Tuning an antibody against the sulfur carrier ThiS

The surface this antibody covers on ThiS, a sulfur carrier protein from Actinomycetota, includes a charged strand, the end of a helix and the loop that follows it. Small and nonpolar side chains line the helix end, leaving some backbone within reach of hydrogen bonds.

Target sequence: MRLLVNDREVDFPAETPDTATGPTVTALLAGLGYPEQGIAVAVDAAVVPRSQWASAELRPGVRVDVVTAVQGG

Starting antibody Fv: VH: QVQLVQSGAEVKKPGASVKVSCKGSGYTFTDYIIHWVRQAPGQRLEWIGEINLKYGFKRYNQKFKGRVTLTVDISASTAYMELSSLRSEDTAVYYCARSERKSQAMDIWGQGTLVTVSS VL: DVVMTQSPLSLPVTPGEPASISCRSSQSLSGLLADRSLNWYLQKPGQSPQLLIYGISNRFSGVPDRFSGSGSGTDFTLKISRVEAEDVGVYYCMQTAETPYTFGQGTKVEIK

Backbone model:
């Protein structure tokens, strides 16, 4: 199974015996070594708030963008 | 003692496959990423791909996509790289190396496995 | 792919003298991961590579303080303040800003 992180392919386990879901945003960030502070995450162009990272499950084929957090005015 | 120990040298014919093993010891195997890197005679190091052992994420150099498979046996603390459809250009020393998830600094390297592809 | 270009490719030195190795990337190593985007390795004759410098300027554990790294953007430098006989081998820079991770051609340091 594949997803895109900042336009680069990342393969993850195709399926597990217990679920058909991919990792959470938290697991993806930790697994790829991104910092936990100063960043913003979007999945298929929709911002995922930090409070939801641990529960937001990623599906095969999604595009994940990890960027420097922009101060909101 | 932290170390990565690789399987022995292989001689293969064009079109065959090779599977190289990399056994980690002396540390918590799943806390690290395992990278595979090769070096053809007289050439620079070339990154093949990586497998994140805790979450199972894999990233590949697109040059090898379709021919390389990275796998792991967590219970044996062993990572594997399988390269198929071998050609003479694949003759190289193949290394495994670990890095922490937050850096891609390869701090421990295996001893290398020479794979020779010849008719 | 990011192309890493090292110079010089061959560096004969007299023991006790300084050495400097340049590494240039085809595109800026900037953004979220810039501070850890460039590493240096030494491959001594007949050995596996060993980590010297990570994150541009951080010496790995056990690496003597005669080794230092610096740079940003597209230009990076490894310096050896006083070369010793044990420092011979091929030095590689490696970028980790984006996959595929790529190495320079190597700089062979040898005693003249």
């Amino acid at each position: 199974m594949r997803l895109l992180v900042n336009d680069r392919e990342v393969d993850f386990p195709a399926e597990t015996p217990d679920t058909a879901t991919g990792p959470t945003v938290t697991a993806l960030l930790a697994g790829l070594g991104y910092p936990e502070q100063g960043i913003a995450v979007a999945v298929d162009a929709a911002v995922v708030p930090r409070s939801q990272w641990a529960s937001a499950e990623l599906r095969p084929g999604v595009r994940v963008d990890v960027v420097t957090a922009v101060q909101g005015g | 003692q932290v170390q990565l120990v690789q399987s022995g040298a292989e001689v293969k014919k064009p079109g065959a496959s090779v599977k190289v093993s990399c056994k980690g010891s002396g540390y918590t195997f799943t806390d690290y990423i395992i990278h595979w890197v090769r070096q053809a005679p007289g050439q620079r190091l070339e990154w093949i791909g990586e497998i994140n052992l805790k979450y199972g994420f894999k990233r590949y150099n697109q040059k090898f996509k379709g021919r390389v498979t990275l796998t792991v046996d967590i219970s044996a603390s062993t990572a594997y790289m399988e390269l198929s459809s071998l050609r003479s250009e694949d003759t190289a020393v193949y290394y495994c190396a670990r890095s922490e998830r937050k850096s891609q600094a390869m701090d421990i390297w295996g001893q290398g496995t020479l794979v020779t592809v010849s008719s | 792919d990011v192309v890493m270009t090292q110079s010089p490719l061959s560096l004969p030195v007299t023991p006790g003298e300084p050495a400097s190795i340049s590494c240039r990337s085809s595109q800026s190593l900037s953004g979220l991961l810039a501070d850890r985007s460039l590493n240096w390795y030494l491959q001594k004759p007949g050995q596996s590579p060993q980590l010297l410098i990570y994150g541009i300027s951080n010496r790995f554990s056990g690496v003597p303080d005669r080794f230092s790294g610096s740079g940003s953007g597209t230009d990076f430098t490894l310096k050896i303040s006083r070369v010793e006989a044990e420092d011979v081998g091929v030095y590689y820079c490696m970028q980790t800003a984006e996959t595929p991770y790529t190495f320079g051609q190597g700089t062979k340091v040898e005693i003249k």

Residues are numbered sequentially along each chain, and antibody positions are marked heavy or light. At the start, heavy CDR-H2 lies across target V10 to F12 and A27 to L32, light CDR-L1 covers target Y34, and light CDR-L3 reaches target R8. All structures and outcomes here come from computer prediction, with nothing measured in an assay. Each mutant is made from the running best and compared with it.

1. Heavy F57I is predicted to strengthen binding. In CDR-H2, the phenylalanine spreads over target V10, F12, P23, A27, L28 and G31. Isoleucine keeps target F12, L28 and G31, gives up the others and adds L32. A compact, branched side chain may fit this nonpolar patch between strand and helix better than a broad ring. This mutant becomes the running best.

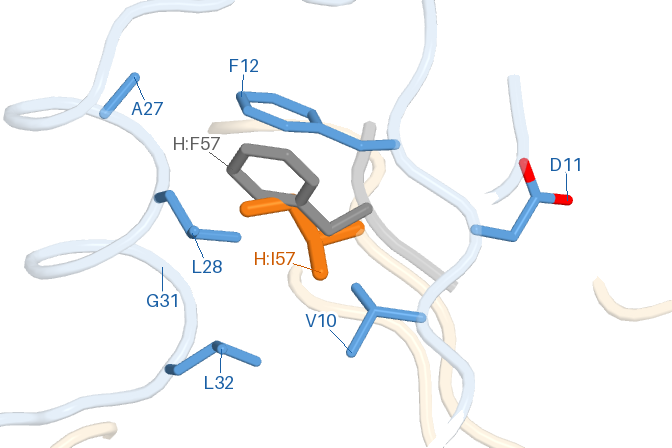
Heavy F57I near target V10, F12, L28, G31 and L32, with the old side chain gray, the new one orange and target residues blue. Each close-up shows one of several predicted models, with close polar atoms joined by dashes; only those that persist from model to model count as bonds in the text.

2. With heavy S103T, the modelled interaction gets stronger. Neither side chain makes lasting contact with the target from this CDR-H3 position. Elsewhere, heavy R101 now meets target G31, light R36 hydrogen-bonds to the backbone of target L32, and light L32 trades target T68 for P35. The effect seems indirect, perhaps because branched threonine restricts the loop's shape. The substitution is kept.

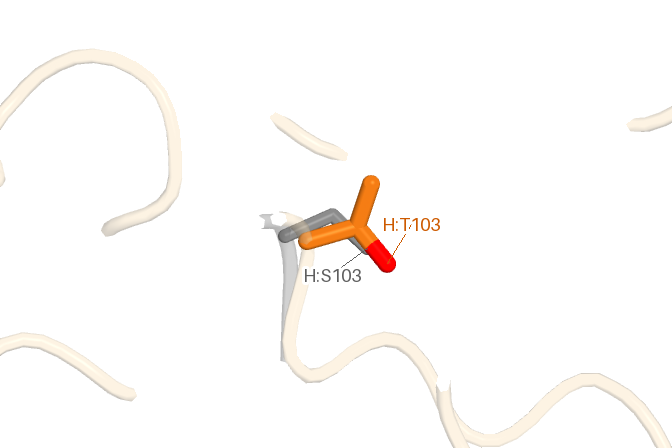
Heavy S103T, with no target residue close enough to be drawn.

3. Heavy R101P brings a predicted gain. The CDR-H3 arginine rests against target G31, whereas proline only grazes target A30 to G33, and heavy I57 loses its contact with target G31. These contacts do not explain the gain, though proline may stiffen the loop in a useful shape. It joins the running best.

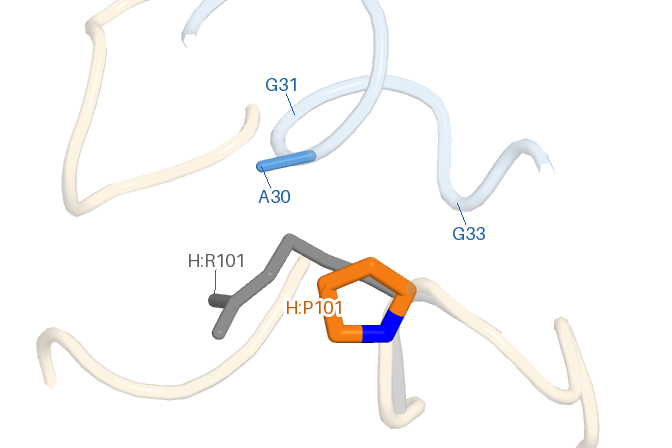
Heavy R101P beside target A30, G31 and G33.

4. Heavy K58H is predicted to weaken binding. Lysine and histidine both form a backbone-to-backbone hydrogen bond from CDR-H2 to target D11, and histidine also leans against that aspartate. The added contact may not compensate for losing a positive charge near an acidic residue. Lysine stays.

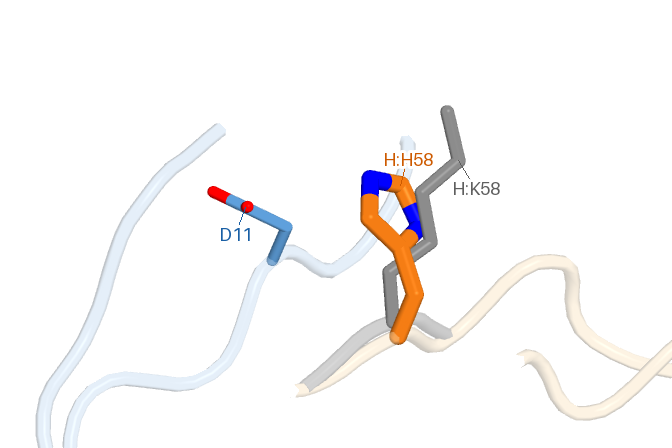
Heavy K58H beside target D11.

5. Light E98I leaves predicted binding about the same. The CDR-L3 glutamate forms a salt bridge with target R8, which isoleucine hardly reaches. Meanwhile, heavy I57 and K102 pick up target G31 and G33, respectively, and light L32 loses target V67. Either the salt bridge contributes little or these shifts offset its loss. The running best is unchanged.

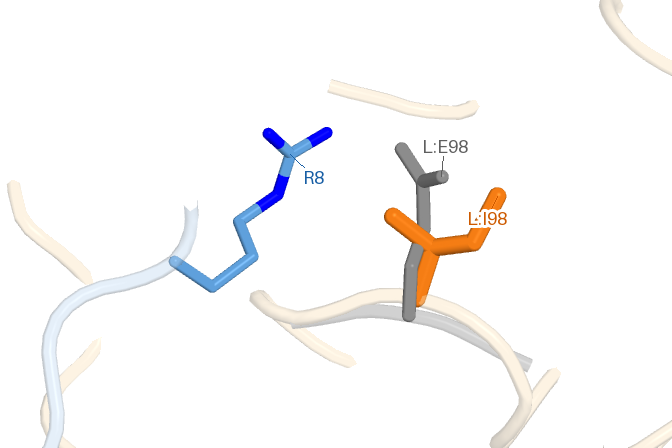
Light E98I beside target R8.

6. The heavy N52D mutant is predicted to bind far worse. The CDR-H2 asparagine sits against target G31 and hydrogen-bonds to its backbone. With aspartate, the antibody adopts a different pose, in which this residue only brushes target N6. A likely reason is that aspartate cannot donate a side-chain hydrogen bond, and its charge suits the exposed carbonyls of a helix end poorly. Asparagine is retained.

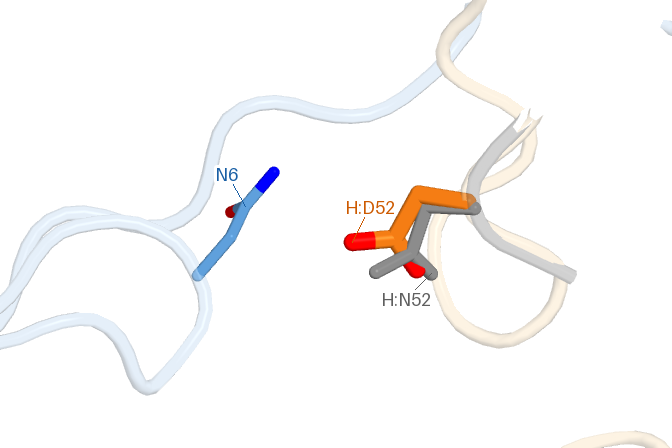
Heavy N52D near target N6, with the old binder laid onto the new pose.

7. Heavy I33V is predicted to be tolerated, with no clear change. This CDR-H1 isoleucine makes only glancing contact with target G31, and the shorter valine has no consistent contact at all. There appears to be little to lose by trimming it. The substitution is not carried forward.

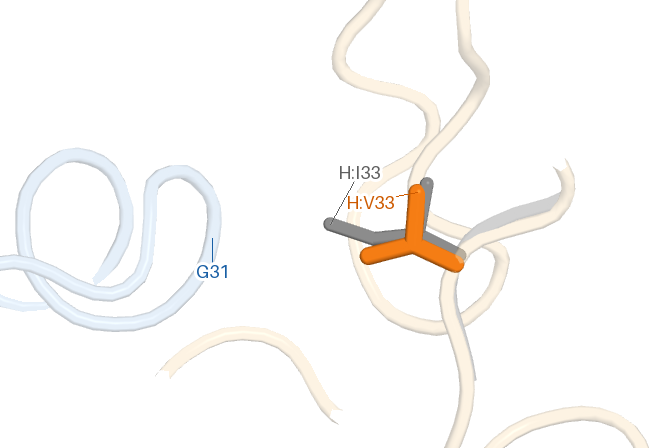
Heavy I33V near target G31.

8. Light L33Y gives a predicted loss. Both CDR-L1 side chains lie against target Y34, and tyrosine adds a hydrogen bond to the backbone of target L32. However, neighbouring light L32 loses target P35. The larger ring may disturb the loop's fit by more than the new bond repays, so leucine remains in the running best.

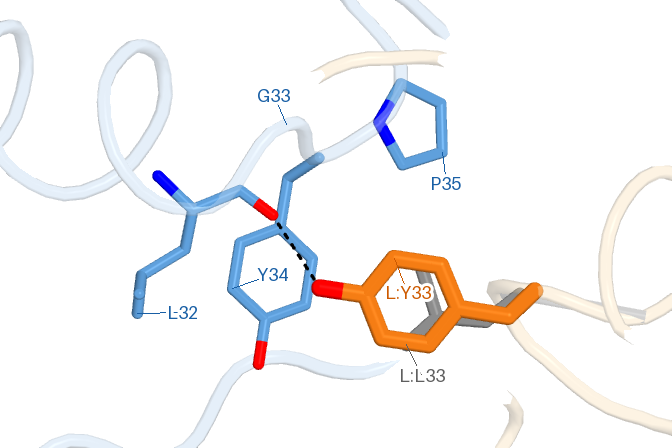
Light L33Y beside target L32, G33, Y34 and P35.

9. With heavy K54Y, the modelled interaction gets much weaker. The CDR-H2 lysine only skims target T16, P17 and D18, yet the mutant cannot be placed reliably on the target. Such light contacts do not explain so large an effect, although losing a positive charge near target D18 or adding a bulky ring could matter. The mutant is dropped.

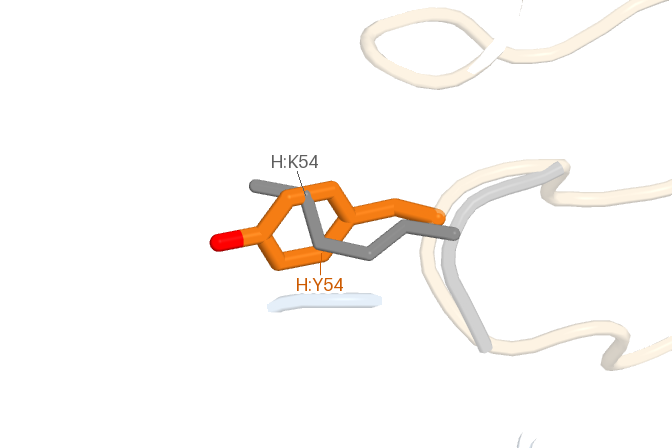
Heavy K54Y laid onto the earlier design's pose, with no target residue close enough to be drawn.

10. Heavy P101N is predicted to be damaging. Asparagine replaces proline's faint contacts with hydrogen bonds to the backbone of target A30 and G31. Heavy I57 also gains target G31, and light L32 gains target I39. Since proline outranks both arginine and asparagine despite their firmer contacts, loop shape may count for more here than direct interaction. Proline stays.

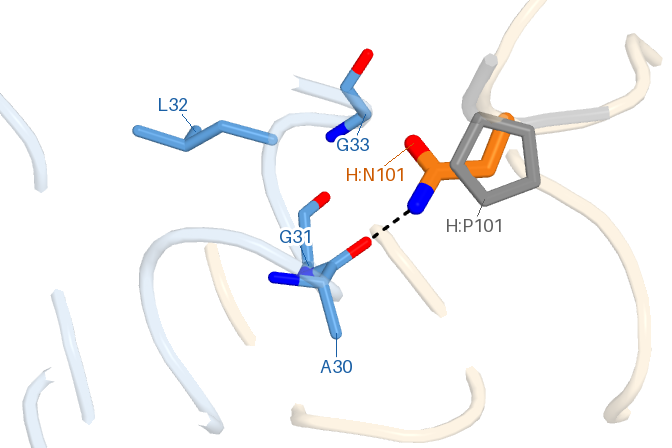
Heavy P101N beside target A30, G31, L32 and G33.

11. Heavy I57K produces a large predicted loss. Isoleucine nestles against target F12 and L28, while the lysine mutant has no dependable pose. Burying a charge in this nonpolar patch is probably costly. Together with the phenylalanine result, this suggests that the site prefers a side chain both hydrophobic and compact. The running best keeps isoleucine.

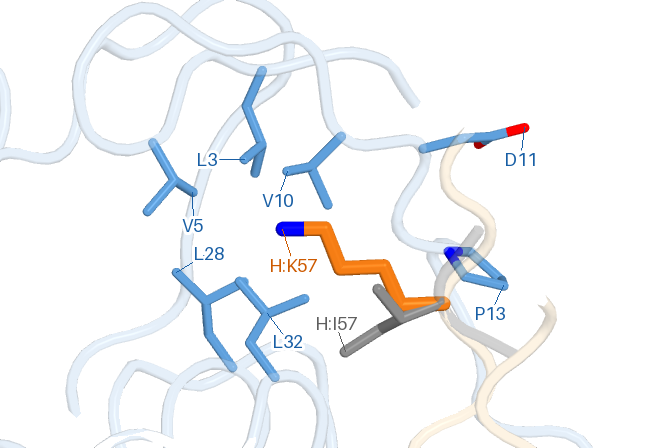
Heavy I57K laid onto the earlier design's pose, near target L3, V5, V10, L28 and L32.

12. Heavy K58Y is predicted to weaken binding greatly. The backbone hydrogen bond with target D11 survives, and tyrosine adds contacts with target D11 and P13. As with histidine, more contact accompanies a worse result. Both may suffer from losing lysine's charge and flexibility, with the larger ring harder to accommodate. Lysine is again retained.

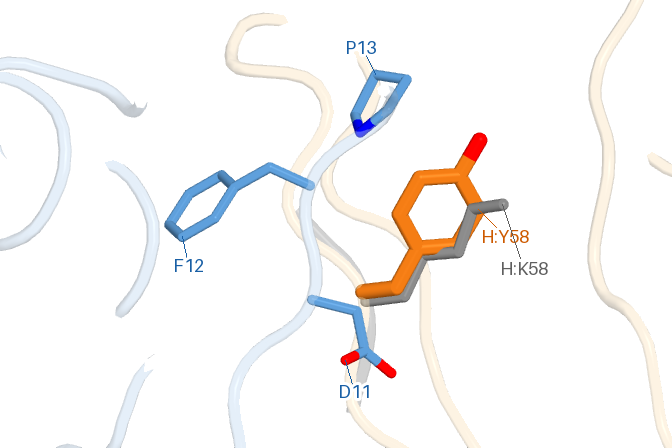
Heavy K58Y beside target D11, F12 and P13.

13. For light L32I, the modelled interaction holds about steady. The CDR-L1 leucine touches target Y34, P35, V66 and V67, and isoleucine covers much the same patch, exchanging target P35 for I39 and T68. This surface seems to accept either aliphatic shape. The running best keeps leucine.

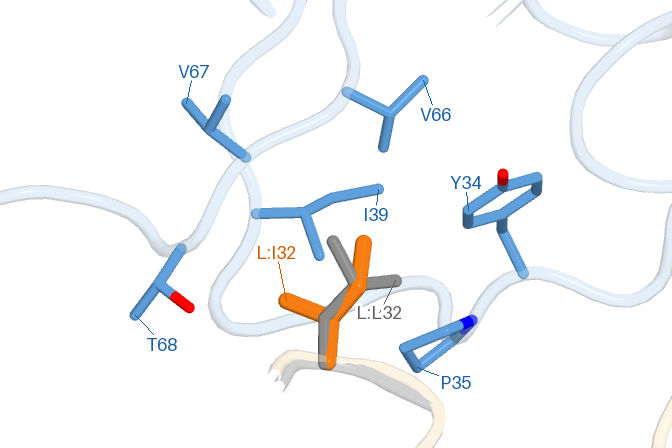
Light L32I among target Y34, P35, I39, V66, V67 and T68.

14. Heavy M106F makes little difference to predicted binding. Neither methionine nor phenylalanine keeps up any contact with the target from this CDR-H3 position, which may be why one large hydrophobic side chain can stand in for the other. Methionine stays.

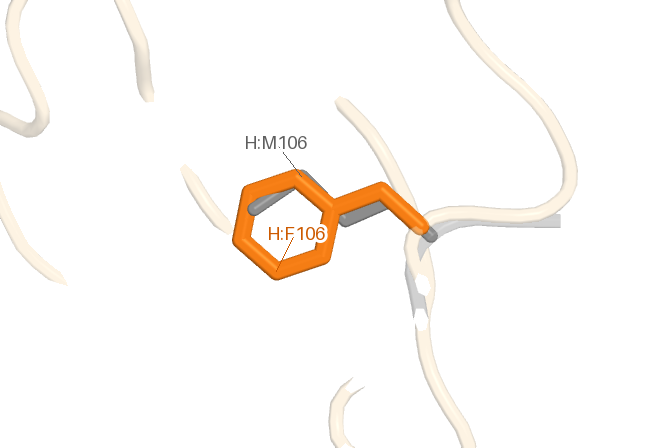
Heavy M106F, with no target residue close enough to be drawn.

15. Heavy I33D is predicted to be roughly neutral. Aspartate, like isoleucine, only grazes target G31, while heavy I57 gains that glycine and light L32 loses target V67. With both valine and a charged residue tolerated, this position looks peripheral to the interface. The substitution is not kept.

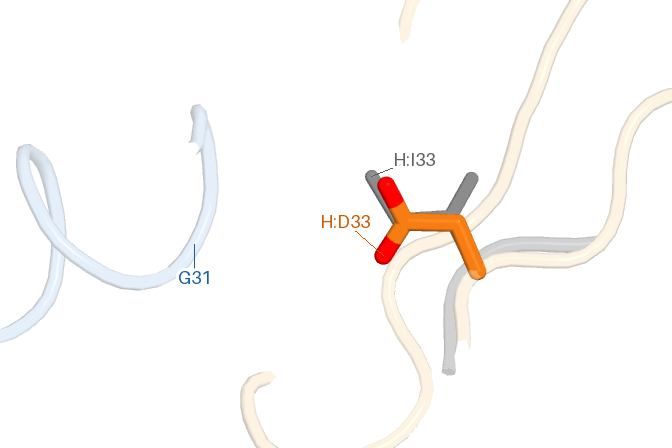
Heavy I33D near target G31.

The best design overall is mutant 3, which carries heavy F57I, S103T and R101P and is predicted to bind far better than the start, with a confidently modelled interface.

Final antibody Fv: VH: QVQLVQSGAEVKKPGASVKVSCKGSGYTFTDYIIHWVRQAPGQRLEWIGEINLKYGIKRYNQKFKGRVTLTVDISASTAYMELSSLRSEDTAVYYCARSEPKTQAMDIWGQGTLVTVSS VL: DVVMTQSPLSLPVTPGEPASISCRSSQSLSGLLADRSLNWYLQKPGQSPQLLIYGISNRFSGVPDRFSGSGSGTDFTLKISRVEAEDVGVYYCMQTAETPYTFGQGTKVEIK

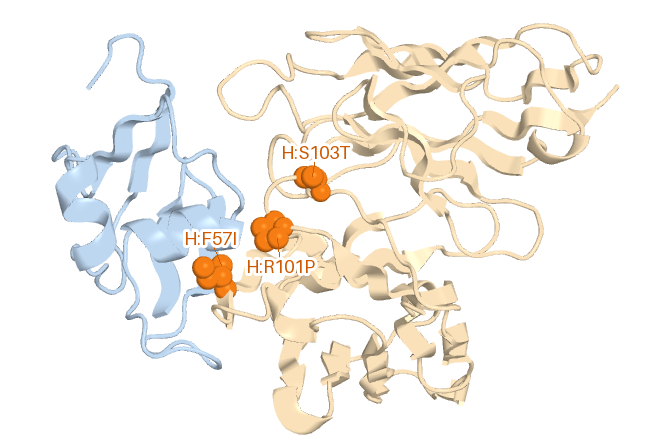
The whole final complex, with the target pale blue, the binder pale orange and the side chains that differ from the start as orange spheres.

On this face of ThiS, the predictions favor an interface built around heavy CDR-H2. They call for a compact hydrophobic residue at heavy 57 against target F12 and L28, an asparagine at heavy 52 bonded to the backbone of target G31, and lysine at heavy 54 and 58. Heavy Y55, R59, K65 and I74 and light R36 and T99 also make contacts, but their preferences are untested. In heavy CDR-H3, P101 and T103 are favored, probably for their effect on loop shape.

Around target Y34, the predictions favor aliphatic side chains: leucine or isoleucine at light 32, and leucine at light 33. Heavy 33, heavy 106 and light 98 tolerate the substitutions tried. The changes to avoid are a negative charge at heavy 52, a positive charge at heavy 57, and aromatic rings at heavy 54, heavy 58 or light 33, even where a ring adds contacts.